# An antibody Fv against a DsbD N-terminal domain

The target is the thiol:disulfide interchange protein DsbD N-terminal domain-containing protein from an Acidobacteriota bacterium.

Target sequence: MRPFAAALIVLAPAAAMAISDHFAVSAAYVPPAKPRAAASVAVTFIANDPDVKINQEPAPRLKLDPEQSVLVDRQAPPAPLKGDSAGEPKYLDPSLPVAFPVALNPKAPKGEQPVKGTVTYFYCSKREGWCKKGSSEVAFTVAVP

Starting Fv, each chain numbered sequentially: VH: QVQLQESGPGLVAPSQSLSITCTVSGFSLTEYRVNWVRQPPGKGLEWLGMIGENGNTYYNSALKSRLSISKDNSKSQVFLKMNSLHTDDTARYYCAREDFDPLDYWGQGTTLTVSS VL: DIVLTQSPASLSASVGETVTITCRASGNIGIRIAWYQQKQGKSPQLLVYYVKFLEDGVPSRFSGSGSGTQYSLKINSLQPDDFGSYYCQHFVTTEWTFGGGTKLEIK

Computed backbone of the complex, before any changes:
């Protein structure tokens, strides 16, 4: 019986979900698909209320726990921008995760390593006309080869 | 709980230098920017400069030749230095945390008087 | 370098009135604006940022609007505790500036 060679997709275990009044927020480490490819932390938002949506601008931001040493943050630092506010806010597609670039720390211990962080995001209710800043803790594991 | 507290000399003679320390708690200087703002008596707010998470600095161009902002992440301290003081530098000096963009937490400020 | 011009420089209003303070920018600042309140003898406090976002604890009678180069802070149902100075600020370029301020006096 011939085994089929399939690309091995390493799935990190599901992280604990952080729940707010309006969203469940989770994160997962996405390893490089090939050697030298970029890694990321994929953040998923699950809305509890379909009328509440996450703004594209300002974009979500991930802050890794400063005490962890497993991942190196590769997000561009926030820079002053010439913003454009053409009136109507634009929202994220909730079916797509938000990817935050990272790299493994070369000195990270091997094996399954817990990582925590905080996701900051901005969201509005179209029906009720309010906007709020959200902050959710996320936890996930990184399989360090 | 996020807190910022300024401490400085209070009274300084003209032509001397100012050094003010902002001591922060409840957040890390590696995660947030800190801004300096001053307010002369009876006047408005004037932005002086900022120091970023990675130590990059930006300054008010009118004051840039006299200003220096630095920090010590391990002591949770940000430092404002201003040389060649004038009486016009008399003001209340604030440090404030920047979370991405707006200044969400402010210290109580410290008064500097520049007088002979 | 972007200059913010606030108007009026001062105004008086009665409790219960609605007031509007404006901030005009010399260049496009998009959503990168904040409003601060400073009560006499106190530090400034963040009220509104990114045009419409209220800081936690700010009453809903405060609201922001605007785009491009023209922005407003509106205070509905003015209360005695609302007197003080109001400042706009942009954070678009590497040199930030405040507006000149608006002093709000309660009649």

All structures, and all gains, losses and neutral effects described here, are computational estimates rather than measurements.

## The surface around target F122 and K133

If light-chain Y49F were made, binding would probably be about the same. This framework tyrosine rests against target F122; phenylalanine keeps that contact and also reaches target K133. The hydroxyl appears dispensable, and the starting design remains the template, the best design so far, on which each mutant is built.

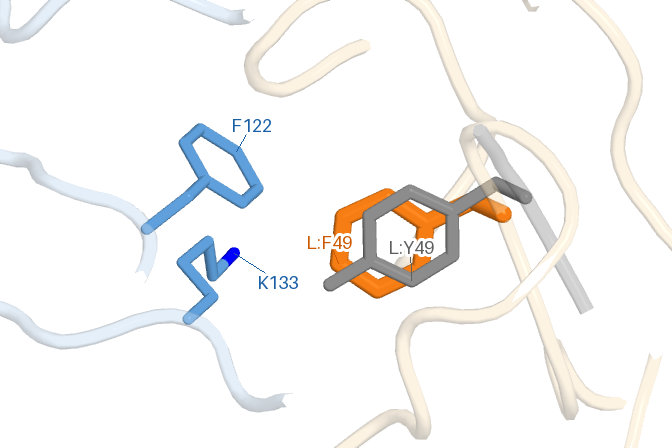
Light-chain Y49F beside target F122 and K133, with the old side chain gray, the new one orange and target residues blue. Throughout, dashed lines are the polar contacts of just the one model drawn; the text follows the consensus of the predictions, so the two can differ.

In terms of predicted binding, heavy-chain D99S is a step backward. The CDR-H3 aspartate forms a salt bridge with target K133, which a neutral serine cannot replace. The mutant has no reliably modelled binding position, so the charge may help hold it in place. D99 stays.

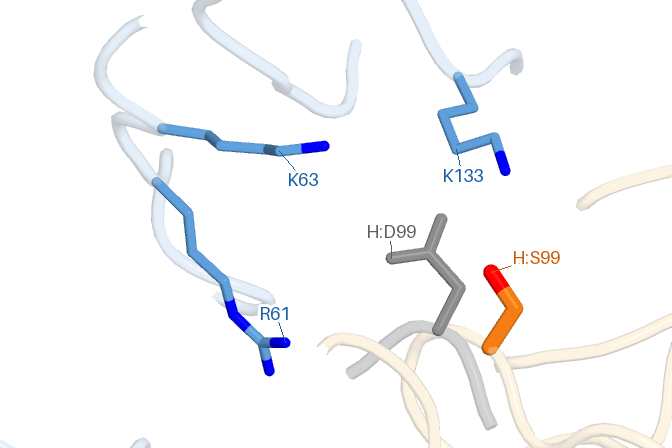
Heavy-chain D99S with target R61, K63 and K133.

The computed outcome of light-chain Y49Q is a much more stable complex. Glutamine still touches target F122, but its neighbors in CDR-L2 do more: light-chain F53 adds target N55 and Y123, and light-chain L54 makes a backbone-to-backbone hydrogen bond with target K133. Heavy-chain D99 loses its bridge to that lysine. Replacing the ring with a slimmer, polar side chain plausibly lets the loop settle against the target strand. This mutant becomes the template.

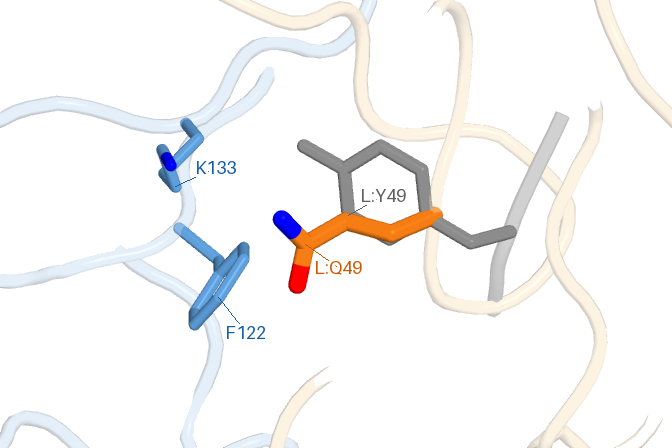
Light-chain Y49Q with target F122 and K133.

Our model suggests that light-chain F53L severely hinders recognition. The phenylalanine covers a broad patch of target N55, P58, F122, Y123, C124, C131 and K132. With leucine, the antibody cannot be placed with confidence, so hydrophobicity alone seems insufficient here. F53 stays.

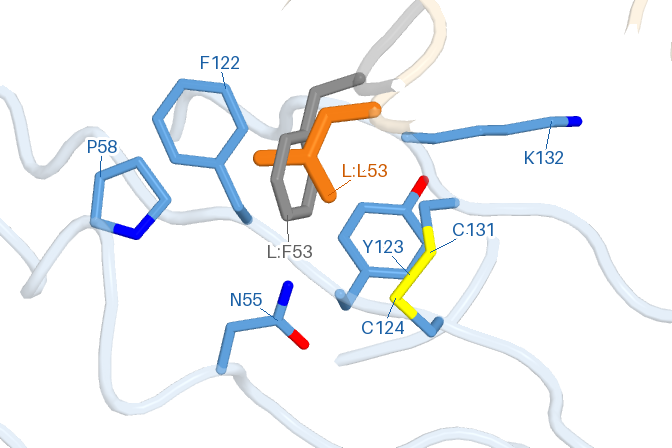
Light-chain F53L with target N55, P58, F122, Y123, C124, C131 and K132.

## CDR-H3 and the surrounding loops

For heavy-chain F100H, predicted affinity improves over the template. The CDR-H3 phenylalanine lies against target R61 and P78, whereas histidine has no persistent partner. The contacts do not explain the gain, although a smaller, polar ring may suit this site better. The edit is carried forward.

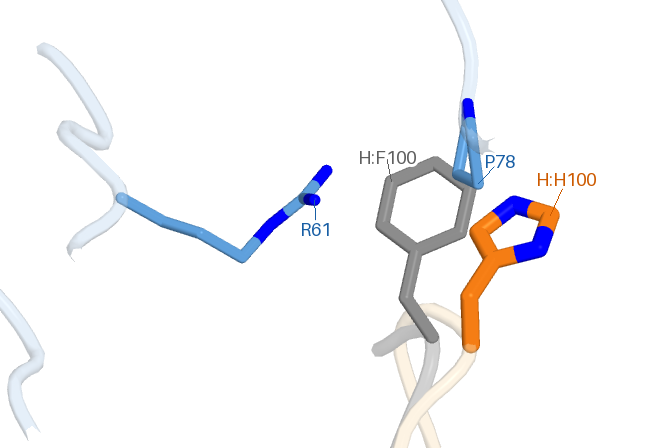
Heavy-chain F100H with target R61 and P78.

If heavy-chain N54D and light-chain E55D were made together, binding would probably be essentially untouched. Heavy-chain position 54, in CDR-H2, makes no lasting contact in either form. Light-chain E55, in CDR-L2, lies against target K133 and forms a salt bridge with it, while the shorter aspartate only grazes it. That loss has no evident cost in this pairing, and neither edit is kept.

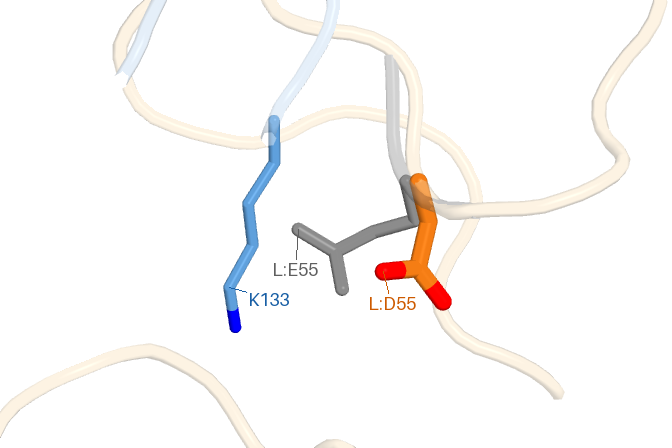
Light-chain E55D with target K133.

In terms of predicted binding, light-chain N28M is neither a gain nor a loss. The CDR-L1 asparagine only brushes target G83 and D84, and methionine finds no regular partner. Light-chain S60 also loses contact with target W130. Both sites appear peripheral, and the template stands.

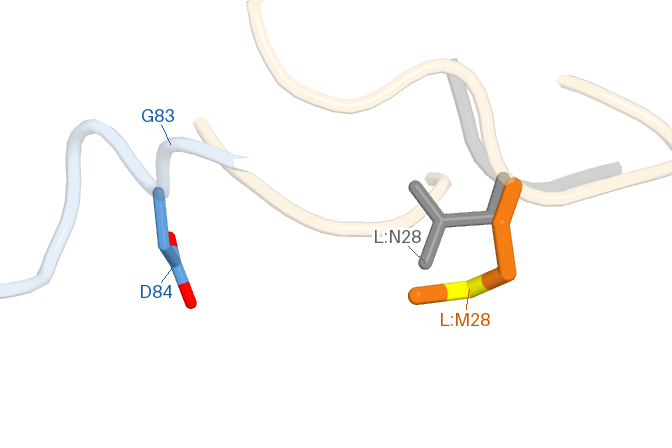
Light-chain N28M with target G83 and D84.

The computed outcome of light-chain F53H/F91L is a greatly destabilized complex. Histidine hydrogen-bonds to target N55 and keeps F122, C131 and K132, but gives up P58, Y123 and C124. The antibody shifts, and light-chain L54 and E55 lose their bonds to target K133. Position 91, in CDR-L3, has no consistent target contact before or after. The histidine is the likelier cause, but the pair does not isolate it; both edits are dropped.

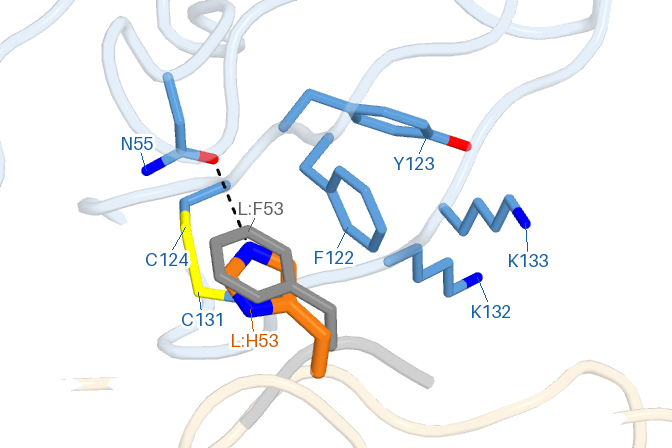
Light-chain F53H with target N55, F122, Y123, C124, C131, K132 and K133.

Our model suggests that light-chain I29K has little effect on recognition. Neither side chain at this CDR-L1 position engages the target steadily. Light-chain Y50 gains target L81 as light-chain V92 loses it, and light-chain I31 leaves target P58. These changes may offset one another, and the edit is not adopted.

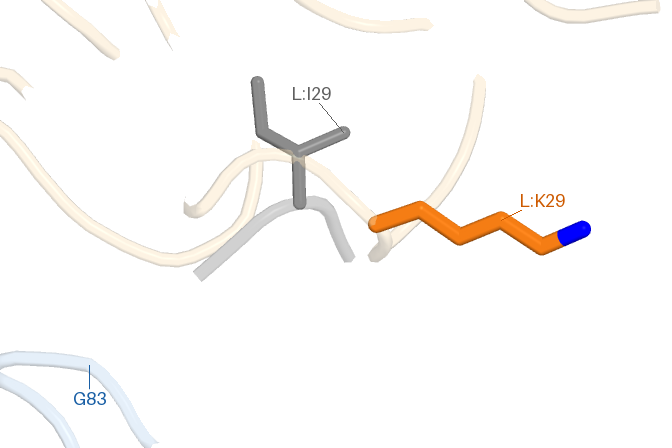
Light-chain I29K with target G83.

For heavy-chain H100M, predicted affinity declines from the template. Methionine restores contact with target R61, but heavy-chain D99 loses the salt bridge it now makes with target K63, and light-chain F53 loses target Y123. Both hydrophobic residues tried here touch R61 and fare worse than histidine, which suggests that this contact is a poor fit for them. H100 stays.

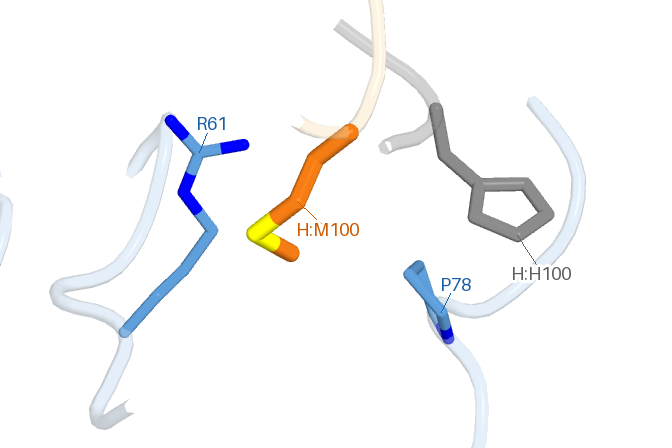
Heavy-chain H100M with target R61 and P78.

## The light chain along target P58, L81 and C131

If light-chain F53G were made, binding would probably be badly compromised. Without a side chain, the position merely skims target F122, C131 and K132. Light-chain I31 also loses target P58, and light-chain E55 no longer lies against target K133. Taken with the leucine mutant, this suggests that the broad aromatic face anchors the surrounding contacts. F53 is retained.

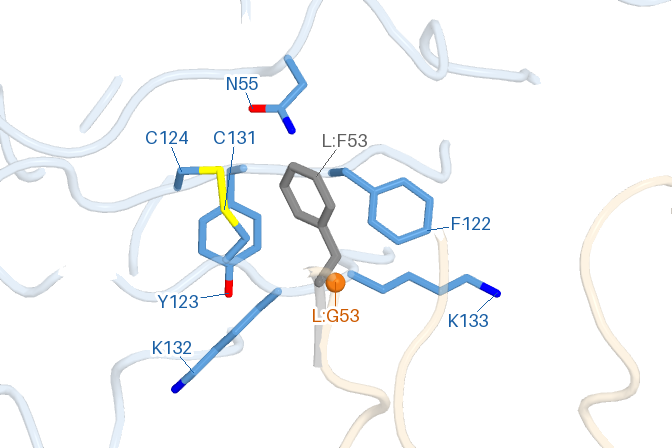
Light-chain F53G with target N55, F122, Y123, C124, C131, K132 and K133.

In terms of predicted binding, heavy-chain P102A with light-chain I31M is an improvement over the template. In CDR-L1, isoleucine touches only target P58, while the longer, flexible methionine spans E57, P58, L81 and G83. Heavy-chain position 102 makes no sustained contact either way, though removing proline may relax CDR-H3.

The antibody shifts: heavy-chain H100 meets target T120 and F122, and heavy-chain D99 trades target K63 for K133. Light-chain R32 loses target L81, and light-chain F53 loses target Y123. Neither edit can be credited alone, and both enter the template.

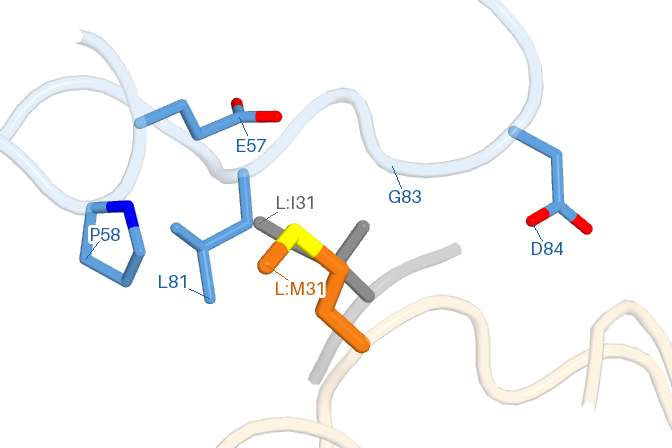
Light-chain I31M with target E57, P58, L81, G83 and D84.

The computed outcome of the reversion light-chain Q49Y is a far less stable complex. In this template, glutamine lies against target F122 and K133 and hydrogen-bonds to the lysine. Restoring tyrosine leaves no dependable binding position, consistent with a ring crowding the site. Q49 stays.

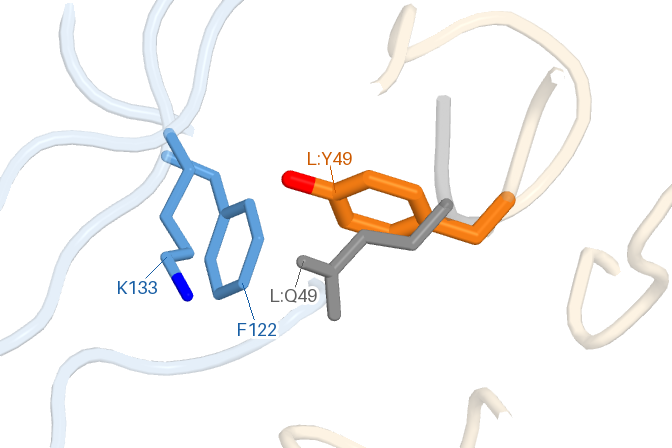
Light-chain Q49Y with target F122 and K133.

Our model suggests that light-chain Y50H/L54F strongly hinders recognition. At position 50 in CDR-L2, histidine keeps target P58 and L81 but loses F122. At position 54, phenylalanine preserves the backbone hydrogen bonds to target C131 and K133 but loses leucine's contact with K132. Light-chain M31 also comes away from target E57, P58 and L81. Backbone pairing alone seems insufficient, although the two edits' effects cannot be separated. Neither is kept.

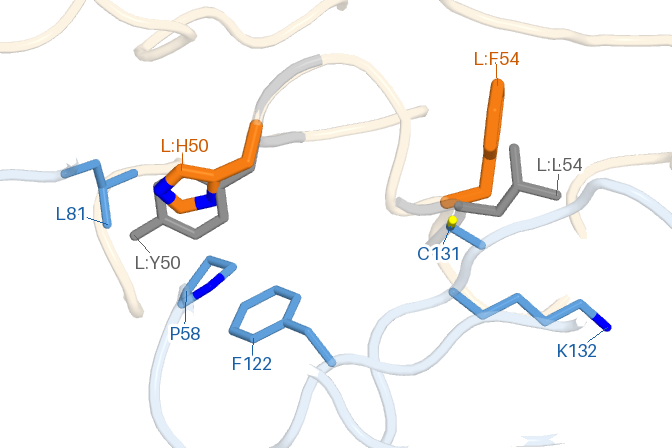
Light-chain Y50H/L54F with target P58, L81, F122, C131 and K132.

## What the target asks of a binder

The best design carries heavy-chain F100H/P102A and light-chain I31M/Y49Q. It is predicted to bind far better than the starting Fv, with a confidently modelled interface.

Final sequence: VH: QVQLQESGPGLVAPSQSLSITCTVSGFSLTEYRVNWVRQPPGKGLEWLGMIGENGNTYYNSALKSRLSISKDNSKSQVFLKMNSLHTDDTARYYCAREDHDALDYWGQGTTLTVSS VL: DIVLTQSPASLSASVGETVTITCRASGNIGMRIAWYQQKQGKSPQLLVQYVKFLEDGVPSRFSGSGSGTQYSLKINSLQPDDFGSYYCQHFVTTEWTFGGGTKLEIK

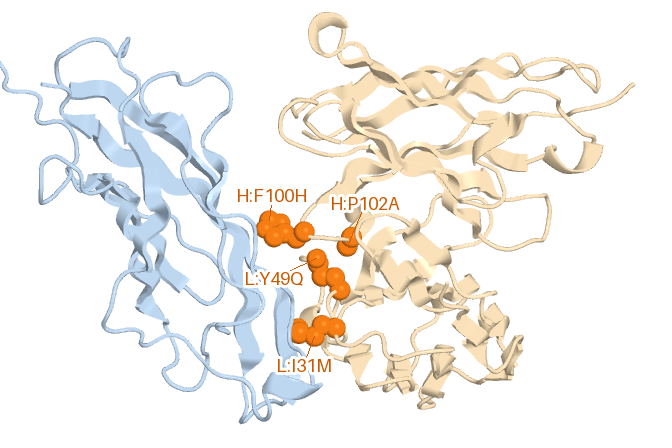
The final complex, with the target pale blue, the binder pale orange and side chains that differ from the start as orange spheres.

The predictions favor an interface centered on CDR-L2. Light-chain F53 supplies a large aromatic face to the patch around target P58, F122, C124 and C131, while the backbone of light-chain L54 pairs with target C131 and K133. Beside them, light-chain position 49 does best with a slim, polar glutamine that can hydrogen-bond to K133. Light-chain Y50 and M31 cover target P58 and L81, though their individual contributions are untested.

In CDR-H3, the predictions favor an acidic residue at heavy-chain position 99, within reach of a target lysine, and histidine at position 100. Light-chain E55 also pairs with target K133 but appears less critical, and light-chain positions 28 and 29 tolerate the changes tried.

The edits to avoid, by these predictions, are a smaller residue at light-chain 53, an aromatic ring at light-chain 49, the light-chain Y50H/L54F pair, loss of charge at heavy-chain 99, and phenylalanine or methionine at heavy-chain 100.